Scientist: The target is a methyltransferase, with this sequence: MHLPEYERLITALAERVAPGGVLVLSDAVDLTSDRTPDSPYTSVMRAMWRGLRSTIGTDVSWVPSYPHLLRGAGLGPVAAEIHVPPLQPGSPISRFWADTWERSRQAMVATGLVDDAAVDAAVRYLGSDACAALSAGMLTVWGWKPEEDPAVGS

The starting minibinder is: MFILIIWPDDEESKEELYDLVSKVDKNAFIVVFNNDDFPPEKFEKARRAFIRFWEFLLLPRYPEYIEE

Backbone model:
């Protein structure tokens, strides 16, 4: 099942890209939490993704579909990269997750997968020397708007 | 979260883009460039900036949704 809003949005954005221009999309993608030994981080990430889906319908599982959506909107060539930053004490990615969990705390606790103490422990973990792992990543996808008819430009 | 690279037609076109994005993703960041002056090095810089997306969430940008 698609999120029709994202497909419609990407199509509308692609229509506004000038010929020869580019549309770039970036969003979170979590390919690592289930492949990493359990930790305070992995526990709360599961609750965070579940809580977002259960409350506002956000489902990051659609993000890997972005290349297909760009091609469907008439953009090409299309390319993608995934950046997977290391979790390190006090790093920018660690601060980002701590801030994100504070904003999502109520939704995470409502899942029943974590409580407030678990969220607090995960935040402390992000600032501790024990903090190690690969974070959820950032998918960046881009597609080029075709140049106008060469007959016009020739 | 994404960068839209378009030729700016007028202020109403930009307002429409921001409105469309906000209805789907309230936390999205939008950066718009003039297509006429978009050499390859500007694209690479913009693309690398999105790869480091988390760092951009803490910086002021075009209208952005601040949840709290």
């Amino acid at each position: 099942m698609h999120l029709p809003e994202y497909e419609r949005l990407i199509t509308a954005l692609a229509e506004r890209v000038a010929p020869g221009g580019v549309l770039v999309l970036s969003d979170a993608v979590d390919l690592t939490s289930d492949r990493t030994p359990d930790s305070p981080y992995t526990s709360v990430m599961r609750a965070m993704w579940r809580g977002l889906r259960s409350t506002i319908g956000t489902d990051v599982s659609w993000v890997p579909s972005y290349p297909h959506l760009l091609r469907g909107a008439g953009l090409g060539p299309v390319a993608a990269e995934i950046h997977v930053p290391p979790l390190q004490p006090g790093s920018p990615i660690s601060r980002f997750w701590a801030d994100t969990w504070e904003r999502s705390r109520q939704a995470m606790v409502a899942t029943g997968l974590v409580d407030d103490a678990a969220v607090d422990a995960a935040v402390r973990y992000l600032g501790s020397d024990a903090c190690a792992a690969l974070s959820a990543g950032m998918l960046t996808v881009w597609g080029w708007k075709p140049e106008e008819d060469p007959a016009v430009g020739s | 979260m994404f960068i839209l690279i378009i030729w700016p037609d007028d202020e109403e076109s930009k307002e429409e883009l921001y409105d469309l994005v906000s209805k789907v993703d309230k936390n999205a960041f939008i950066v718009v460039f003039n297509n006429d002056d978009f050499p390859p090095e500007k694209f690479e810089k913009a693309r690398r900036a999105f790869i480091r997306f988390w760092e951009f969430l803490l910086l002021p940008r075009y209208p952005e949704y601040i949840e709290e």

Colleague: Every structure and binding effect we discuss is computed, not measured.

Scientist: What does L17E do in the binder's first helix?

Colleague: It comes out behind in the prediction. Leu17 rests against the target's Arg16, and although glutamate could pair with arginine, the mutant has no reliable placement. The position may need a nonpolar side chain.

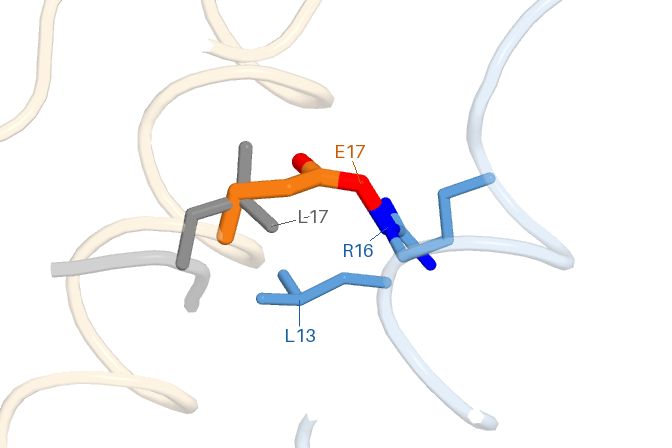
L17E, with the old side chain gray, the new one orange, and target Leu13 and Arg16 blue. The close-ups each come from a single predicted structure, whose polar contacts are dashed; only those that persist from model to model count as bonds in the text.

Scientist: What about L20I, N35T and L57F together?

Colleague: That is a predicted loss. Originally Leu20 touches target Ala12, Asn35 touches target Ala18, and Leu57 has no lasting partner. The mutant's binding position is uncertain, and no single mutation can be blamed.

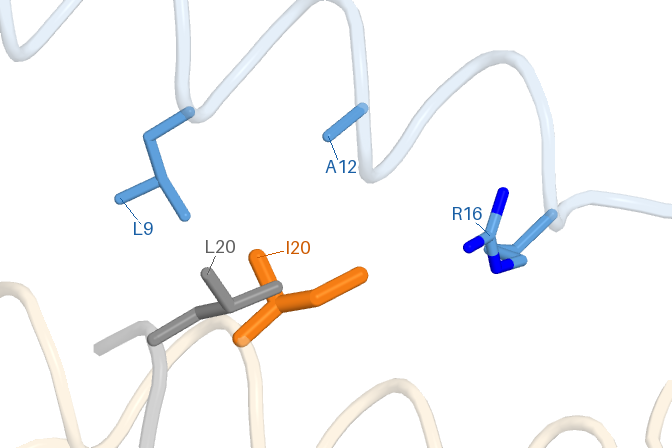
L20I beside target Leu9, Ala12 and Arg16.

Scientist: And M1Y, at the binder's N-terminus?

Colleague: It is expected to be a weaker binder. The methionine only grazes target Leu25, Ser26 and Asp27, and with tyrosine no clear docking emerges. A rigid ring may fit less easily than a flexible chain.

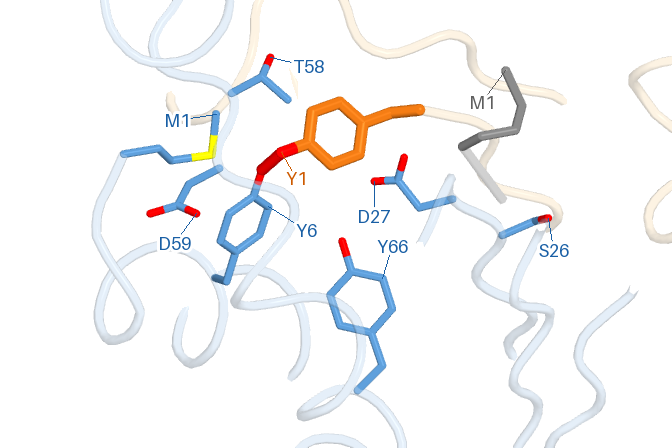
M1Y near target Tyr6, Ser26, Asp27 and Tyr66.

Scientist: How about E68Y, at the other end?

Colleague: The prediction is about level. Neither side chain holds on to the target. The binder shifts and its Ile51 reaches target Glu81, but the starting sequence remains the working design.

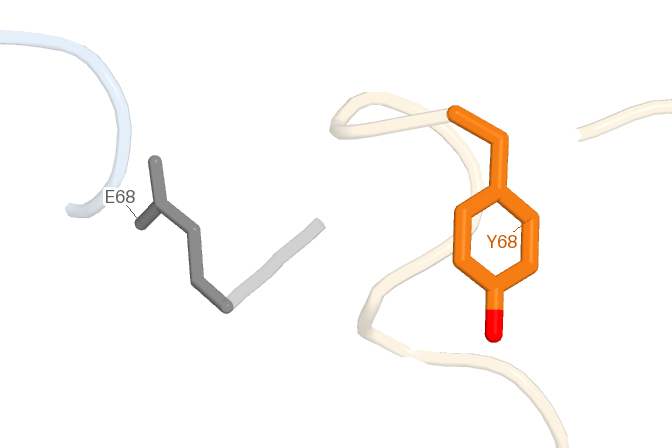
E68Y, with the old binder overlaid on the new pose and no target residue nearby.

Scientist: What happens with F50V, in the third helix?

Colleague: Predicted binding hardly changes. Phe50 covers target Val24, Ser26 and Thr140, while the smaller valine reaches only Thr140. The binder also moves, taking its Phe43 off target Val24. The ring seems dispensable, though we keep it for now.

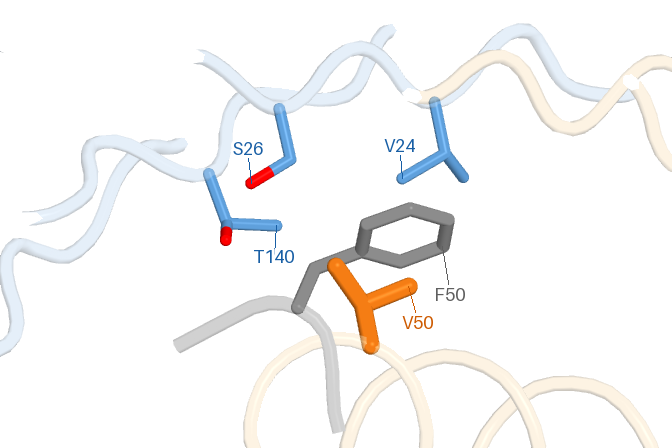
F50V with target Val24, Ser26 and Thr140.

Scientist: And F43L, in the second helix?

Colleague: It comes out even in the prediction and isn't adopted. Phe43 lies on a hydrophobic patch formed by target Val22, Val24, Trp142 and Trp144. Leucine retains only Trp144, so covering the whole patch appears unnecessary.

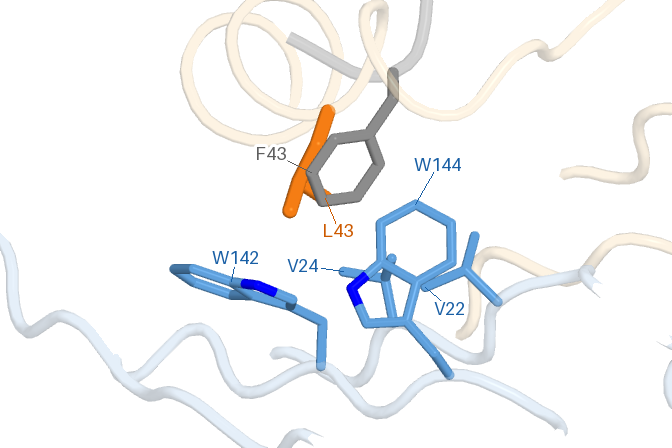
F43L with target Val22, Val24, Trp142 and Trp144.

Scientist: What does I5E do in the binder's first strand?

Colleague: It brings a large predicted loss. Ile5 brushes target Val17 and Val22, and the mutant cannot be placed with confidence. Such light contacts hardly explain that much; putting a charge in nonpolar surroundings may disturb the strand or its docking.

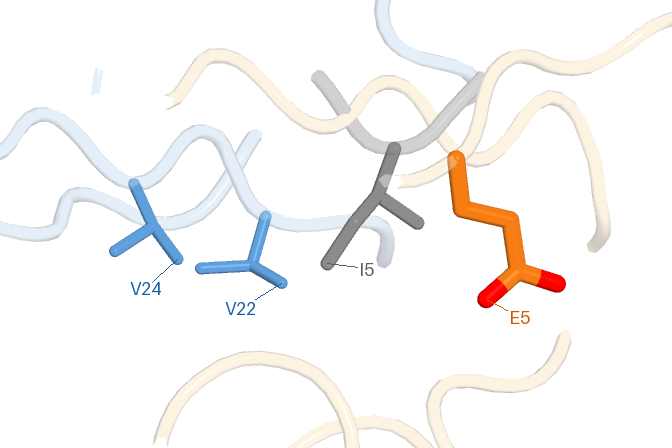
I5E overlaid on the earlier design's pose, beside target Val22 and Val24.

Scientist: And its neighbour, L4V?

Colleague: That comes out ahead in the prediction and becomes the working design. Leu4 only skims target Leu23, whereas Val4 packs against target Val24 and forms a backbone hydrogen bond with it. Binder Ile51 also gains target Thr140. Valine's beta-branched side chain favors extended backbones, which may help the two strands pair.

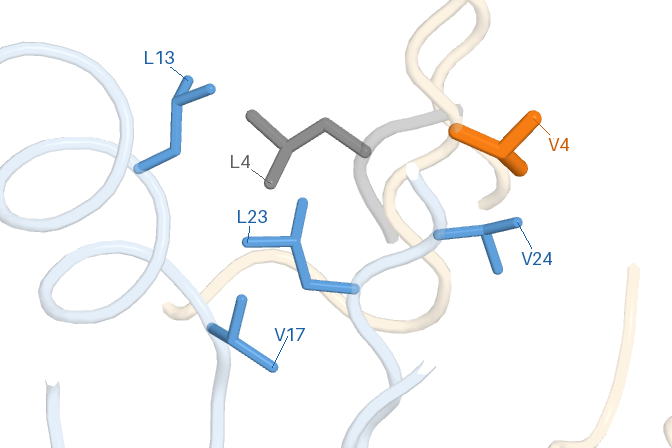
L4V among target Leu13, Val17, Leu23 and Val24.

Scientist: What comes of combining L17V, D25N and F50P?

Colleague: A predicted gain, and all three join the working design. Position 17 trades target Arg16 for Leu13, a natural hydrophobic partner for valine. Asn25 gives up the aspartate's hydrogen bond and packing with target Tyr6. Pro50 settles on target Ser26, which Phe50 by now only grazes.

The binder also shifts. Its Phe2 gains target Leu9, Leu25 and Asp27 but loses a backbone bond to Ser26, and its Met1 leaves target Tyr6 and Tyr66. The credit can't be assigned to one mutation.

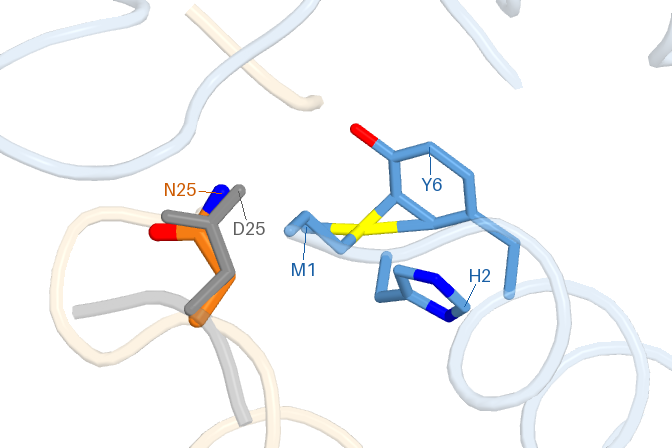
D25N near target Met1, His2 and Tyr6.

Scientist: How does F2K fare, just before the strand?

Colleague: It is expected to be a much weaker binder. Phe2 nestles among target Leu9, Leu25, Asp27 and Tyr66, while lysine contacts only Ser26, including a backbone hydrogen bond. The neighbouring strand contacts rearrange too. Lysine probably cannot replace the ring in this largely hydrophobic site.

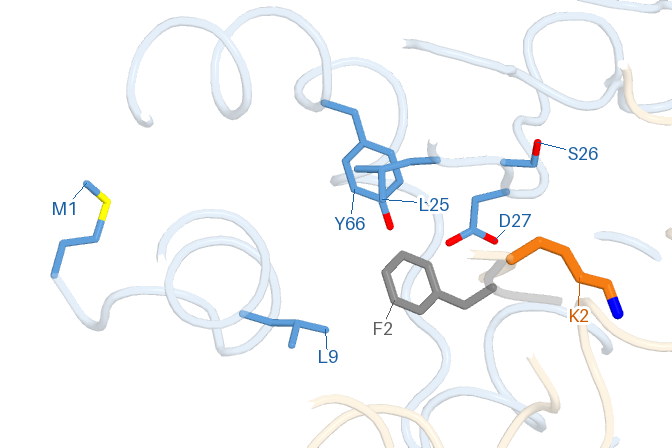
F2K with target Leu9, Leu25, Ser26, Asp27 and Tyr66.

Scientist: And L57Y, in the third helix?

Colleague: Expected binding stays about the same, so leucine remains. Tyrosine keeps the contact with target Phe96 and adds packing and a hydrogen bond with Arg103. Among other additions, binder Arg61 forms a salt bridge with target Asp99. Extra contacts evidently need not improve the prediction.

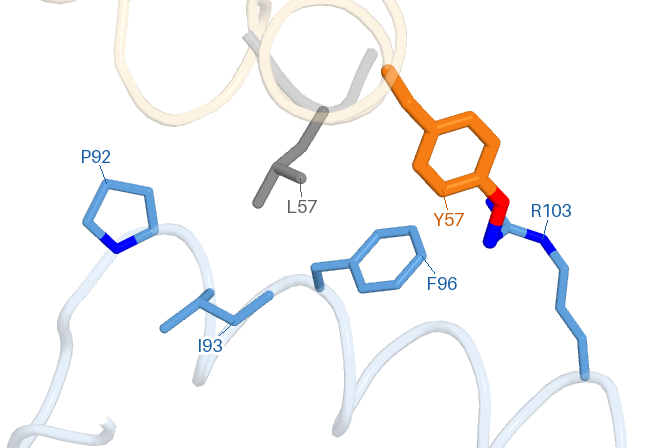
L57Y near target Pro92, Ile93, Phe96 and Arg103.

Scientist: What about E16R, L20E and F43Y together?

Colleague: They come out far behind in the prediction, with no dependable binding position. In the working design, Glu16 forms a salt bridge with target Arg16, Leu20 lies against target Ala12 and Arg16, and Phe43 covers target Val22, Trp142 and Trp144. Opposing two arginines or charging a nonpolar contact could each hurt, but the effects aren't separable.

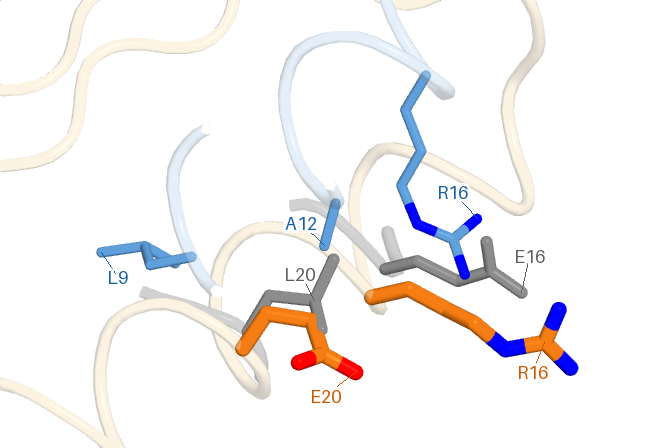
L20E and E16R with target Leu9, Ala12 and Arg16.

Scientist: And P8I, F43A and R61G?

Colleague: There is no appreciable predicted change, and none is kept. Position 8 touches the target lightly either way, and position 61 has no stable partner. Ala43 surrenders the ring's packing and just grazes target Trp144, while binder Asp9 and Ser13 lose target Arg16. Again, Phe43 looks replaceable.

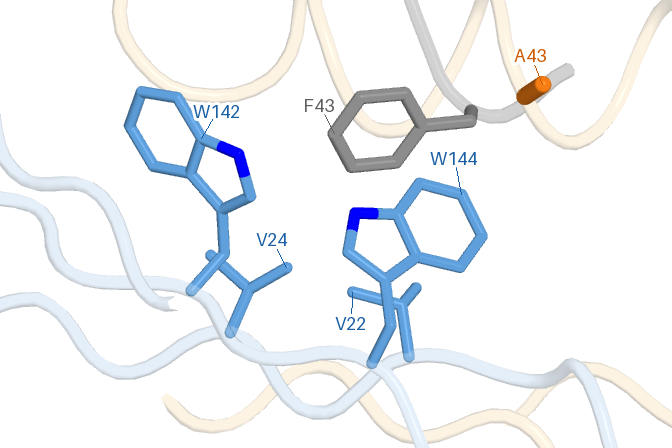
F43A with target Val22, Val24, Trp142 and Trp144.

Scientist: What does F2Y do?

Colleague: The predicted loss is large. Tyrosine keeps target Leu9, Leu25 and Asp27 but exchanges Tyr66 for Ser26, and binder Asp9 and Ser13 detach from target Arg16. The previous mutant tolerates that same detachment, so the likelier cause is a polar group at position 2, as with lysine.

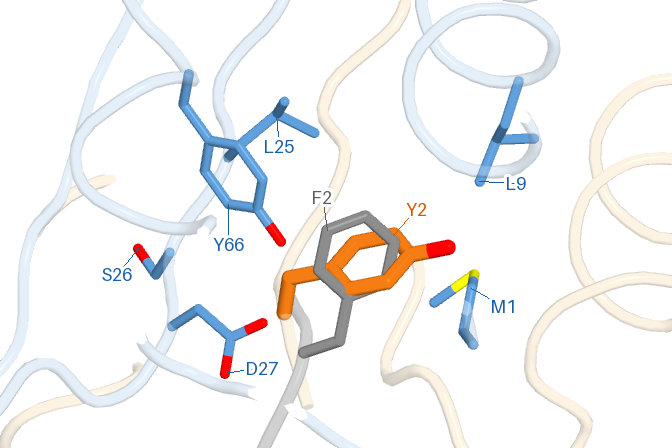
F2Y with target Leu9, Leu25, Ser26, Asp27 and Tyr66.

Scientist: How about E16L on its own?

Colleague: A much weaker binder is expected. Glu16 both packs against target Arg16 and pairs with its charge. Leucine cannot make that pairing, and no convincing complex emerges. This suggests that a nonpolar side chain suits the spot poorly.

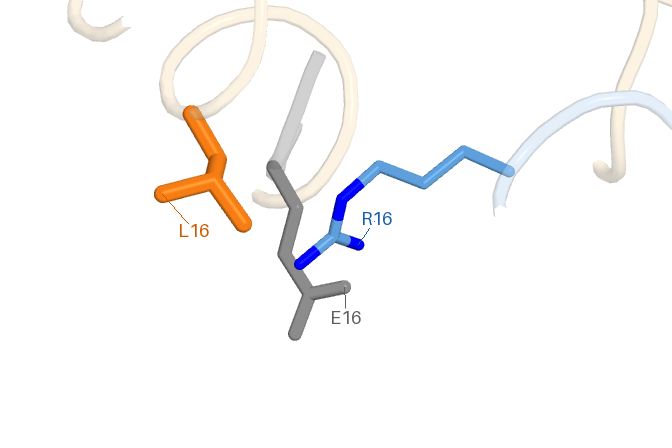
E16L beside target Arg16.

Scientist: And A49D, in the loop before the third helix?

Colleague: It comes out far ahead in the prediction and enters the working design. Neither alanine nor aspartate makes a lasting target contact. The binder repositions: its Pro40 gains target Gly21 and Trp144, its Phe43 gains target Val24, and its Phe2 leaves target Leu9, Asp27 and Tyr66. Aspartate often stabilizes the start of a helix and might do so here, but its own contacts explain nothing.

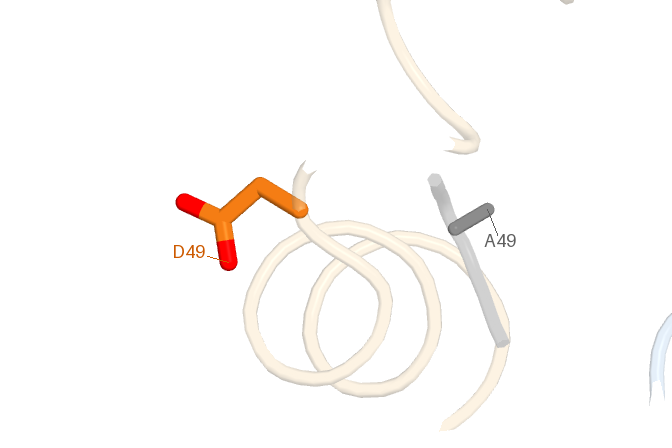
A49D, with the old binder overlaid on the new pose and no target residue nearby.

Scientist: What happens with I5L?

Colleague: That gives a large predicted loss. Both residues pack against target Val24 and share a backbone hydrogen bond with it, so the local contacts offer no explanation. Farther away, binder Glu55 loses target Phe96 and binder Leu59 loses target Arg103. Like I5E, this removes beta branching, which the strand may depend on.

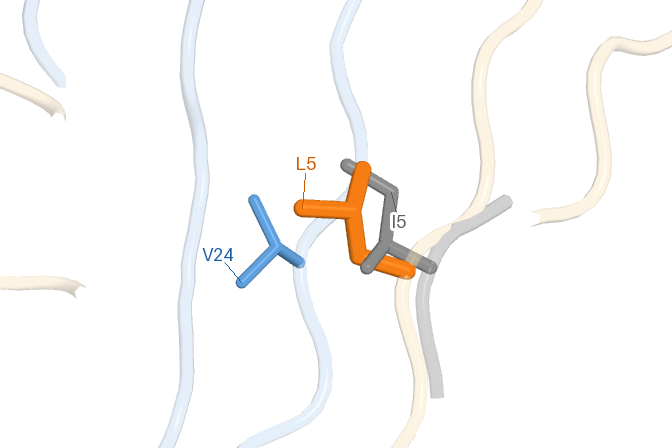
I5L beside target Val24.

Scientist: And E16K?

Colleague: It is roughly a tie in the prediction, so Glu16 stays. Lysine loses the salt bridge but still lies against target Arg16. That arginine gains packing from binder Asp9 and a hydrogen bond from binder Ser13, while losing binder Leu20. The salt bridge therefore seems optional here. A long polar side chain may be enough, although the leucine result comes from an earlier working design.

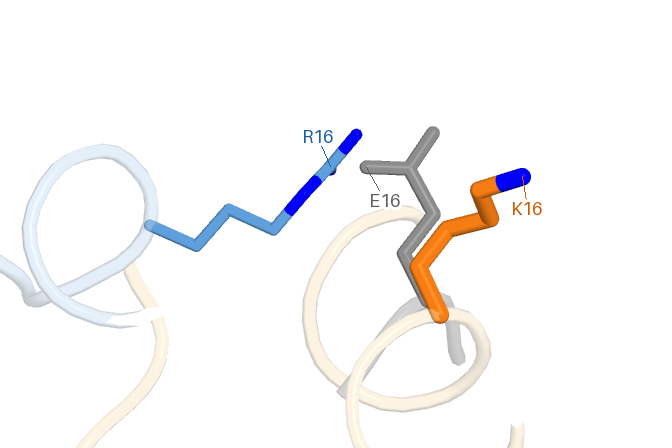
E16K beside target Arg16.

Scientist: Which design is best overall?

Colleague: The one carrying L4V, L17V, D25N, A49D and F50P. It is expected to be a much stronger binder than the start, and its interface is modelled with confidence. Its sequence is: MFIVIIWPDDEESKEEVYDLVSKVNKNAFIVVFNNDDFPPEKFEKARRDPIRFWEFLLLPRYPEYIEE

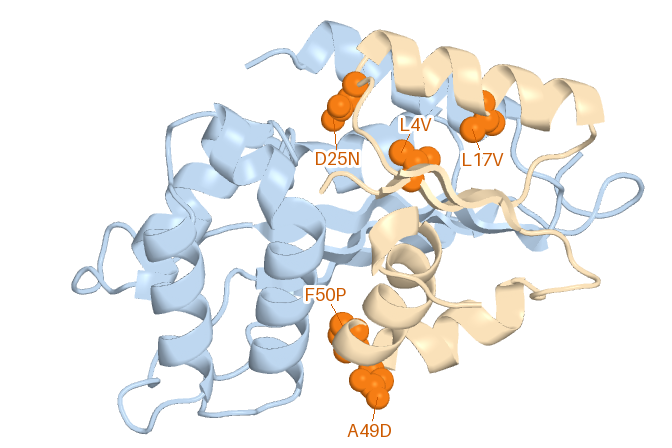
The final complex, with the target pale blue, the binder pale orange and side chains that differ from the start as orange spheres.

Scientist: So what does this target want from a binder?

Colleague: The predictions favor a strand that pairs with the target's own, with binder Ile3 and Ile5 bonding to the backbone of target Ser26 and Val24. They prefer beta-branched residues at binder positions 4 and 5, phenylalanine at 2, and aspartate at 49, away from direct contact.

Helices supply much of the remaining modelled interface. The binder's nonpolar Val17, Leu20, Val21 and Val24 line the target helix bearing Leu9, Ala12 and Leu13, and a long polar residue at 16 meets target Arg16. Binder Arg47 pairs with target Glu81, Ile51 reaches target Ile93 and Met138, and Trp54 lies against target Phe96 and Trp97, though no mutant tests those three positions. Binder positions 43 and 50 tolerate smaller side chains.

The predictions argue against lysine or tyrosine at 2, glutamate or even leucine at 5, tyrosine at 1, leucine at 16 and glutamate at 17.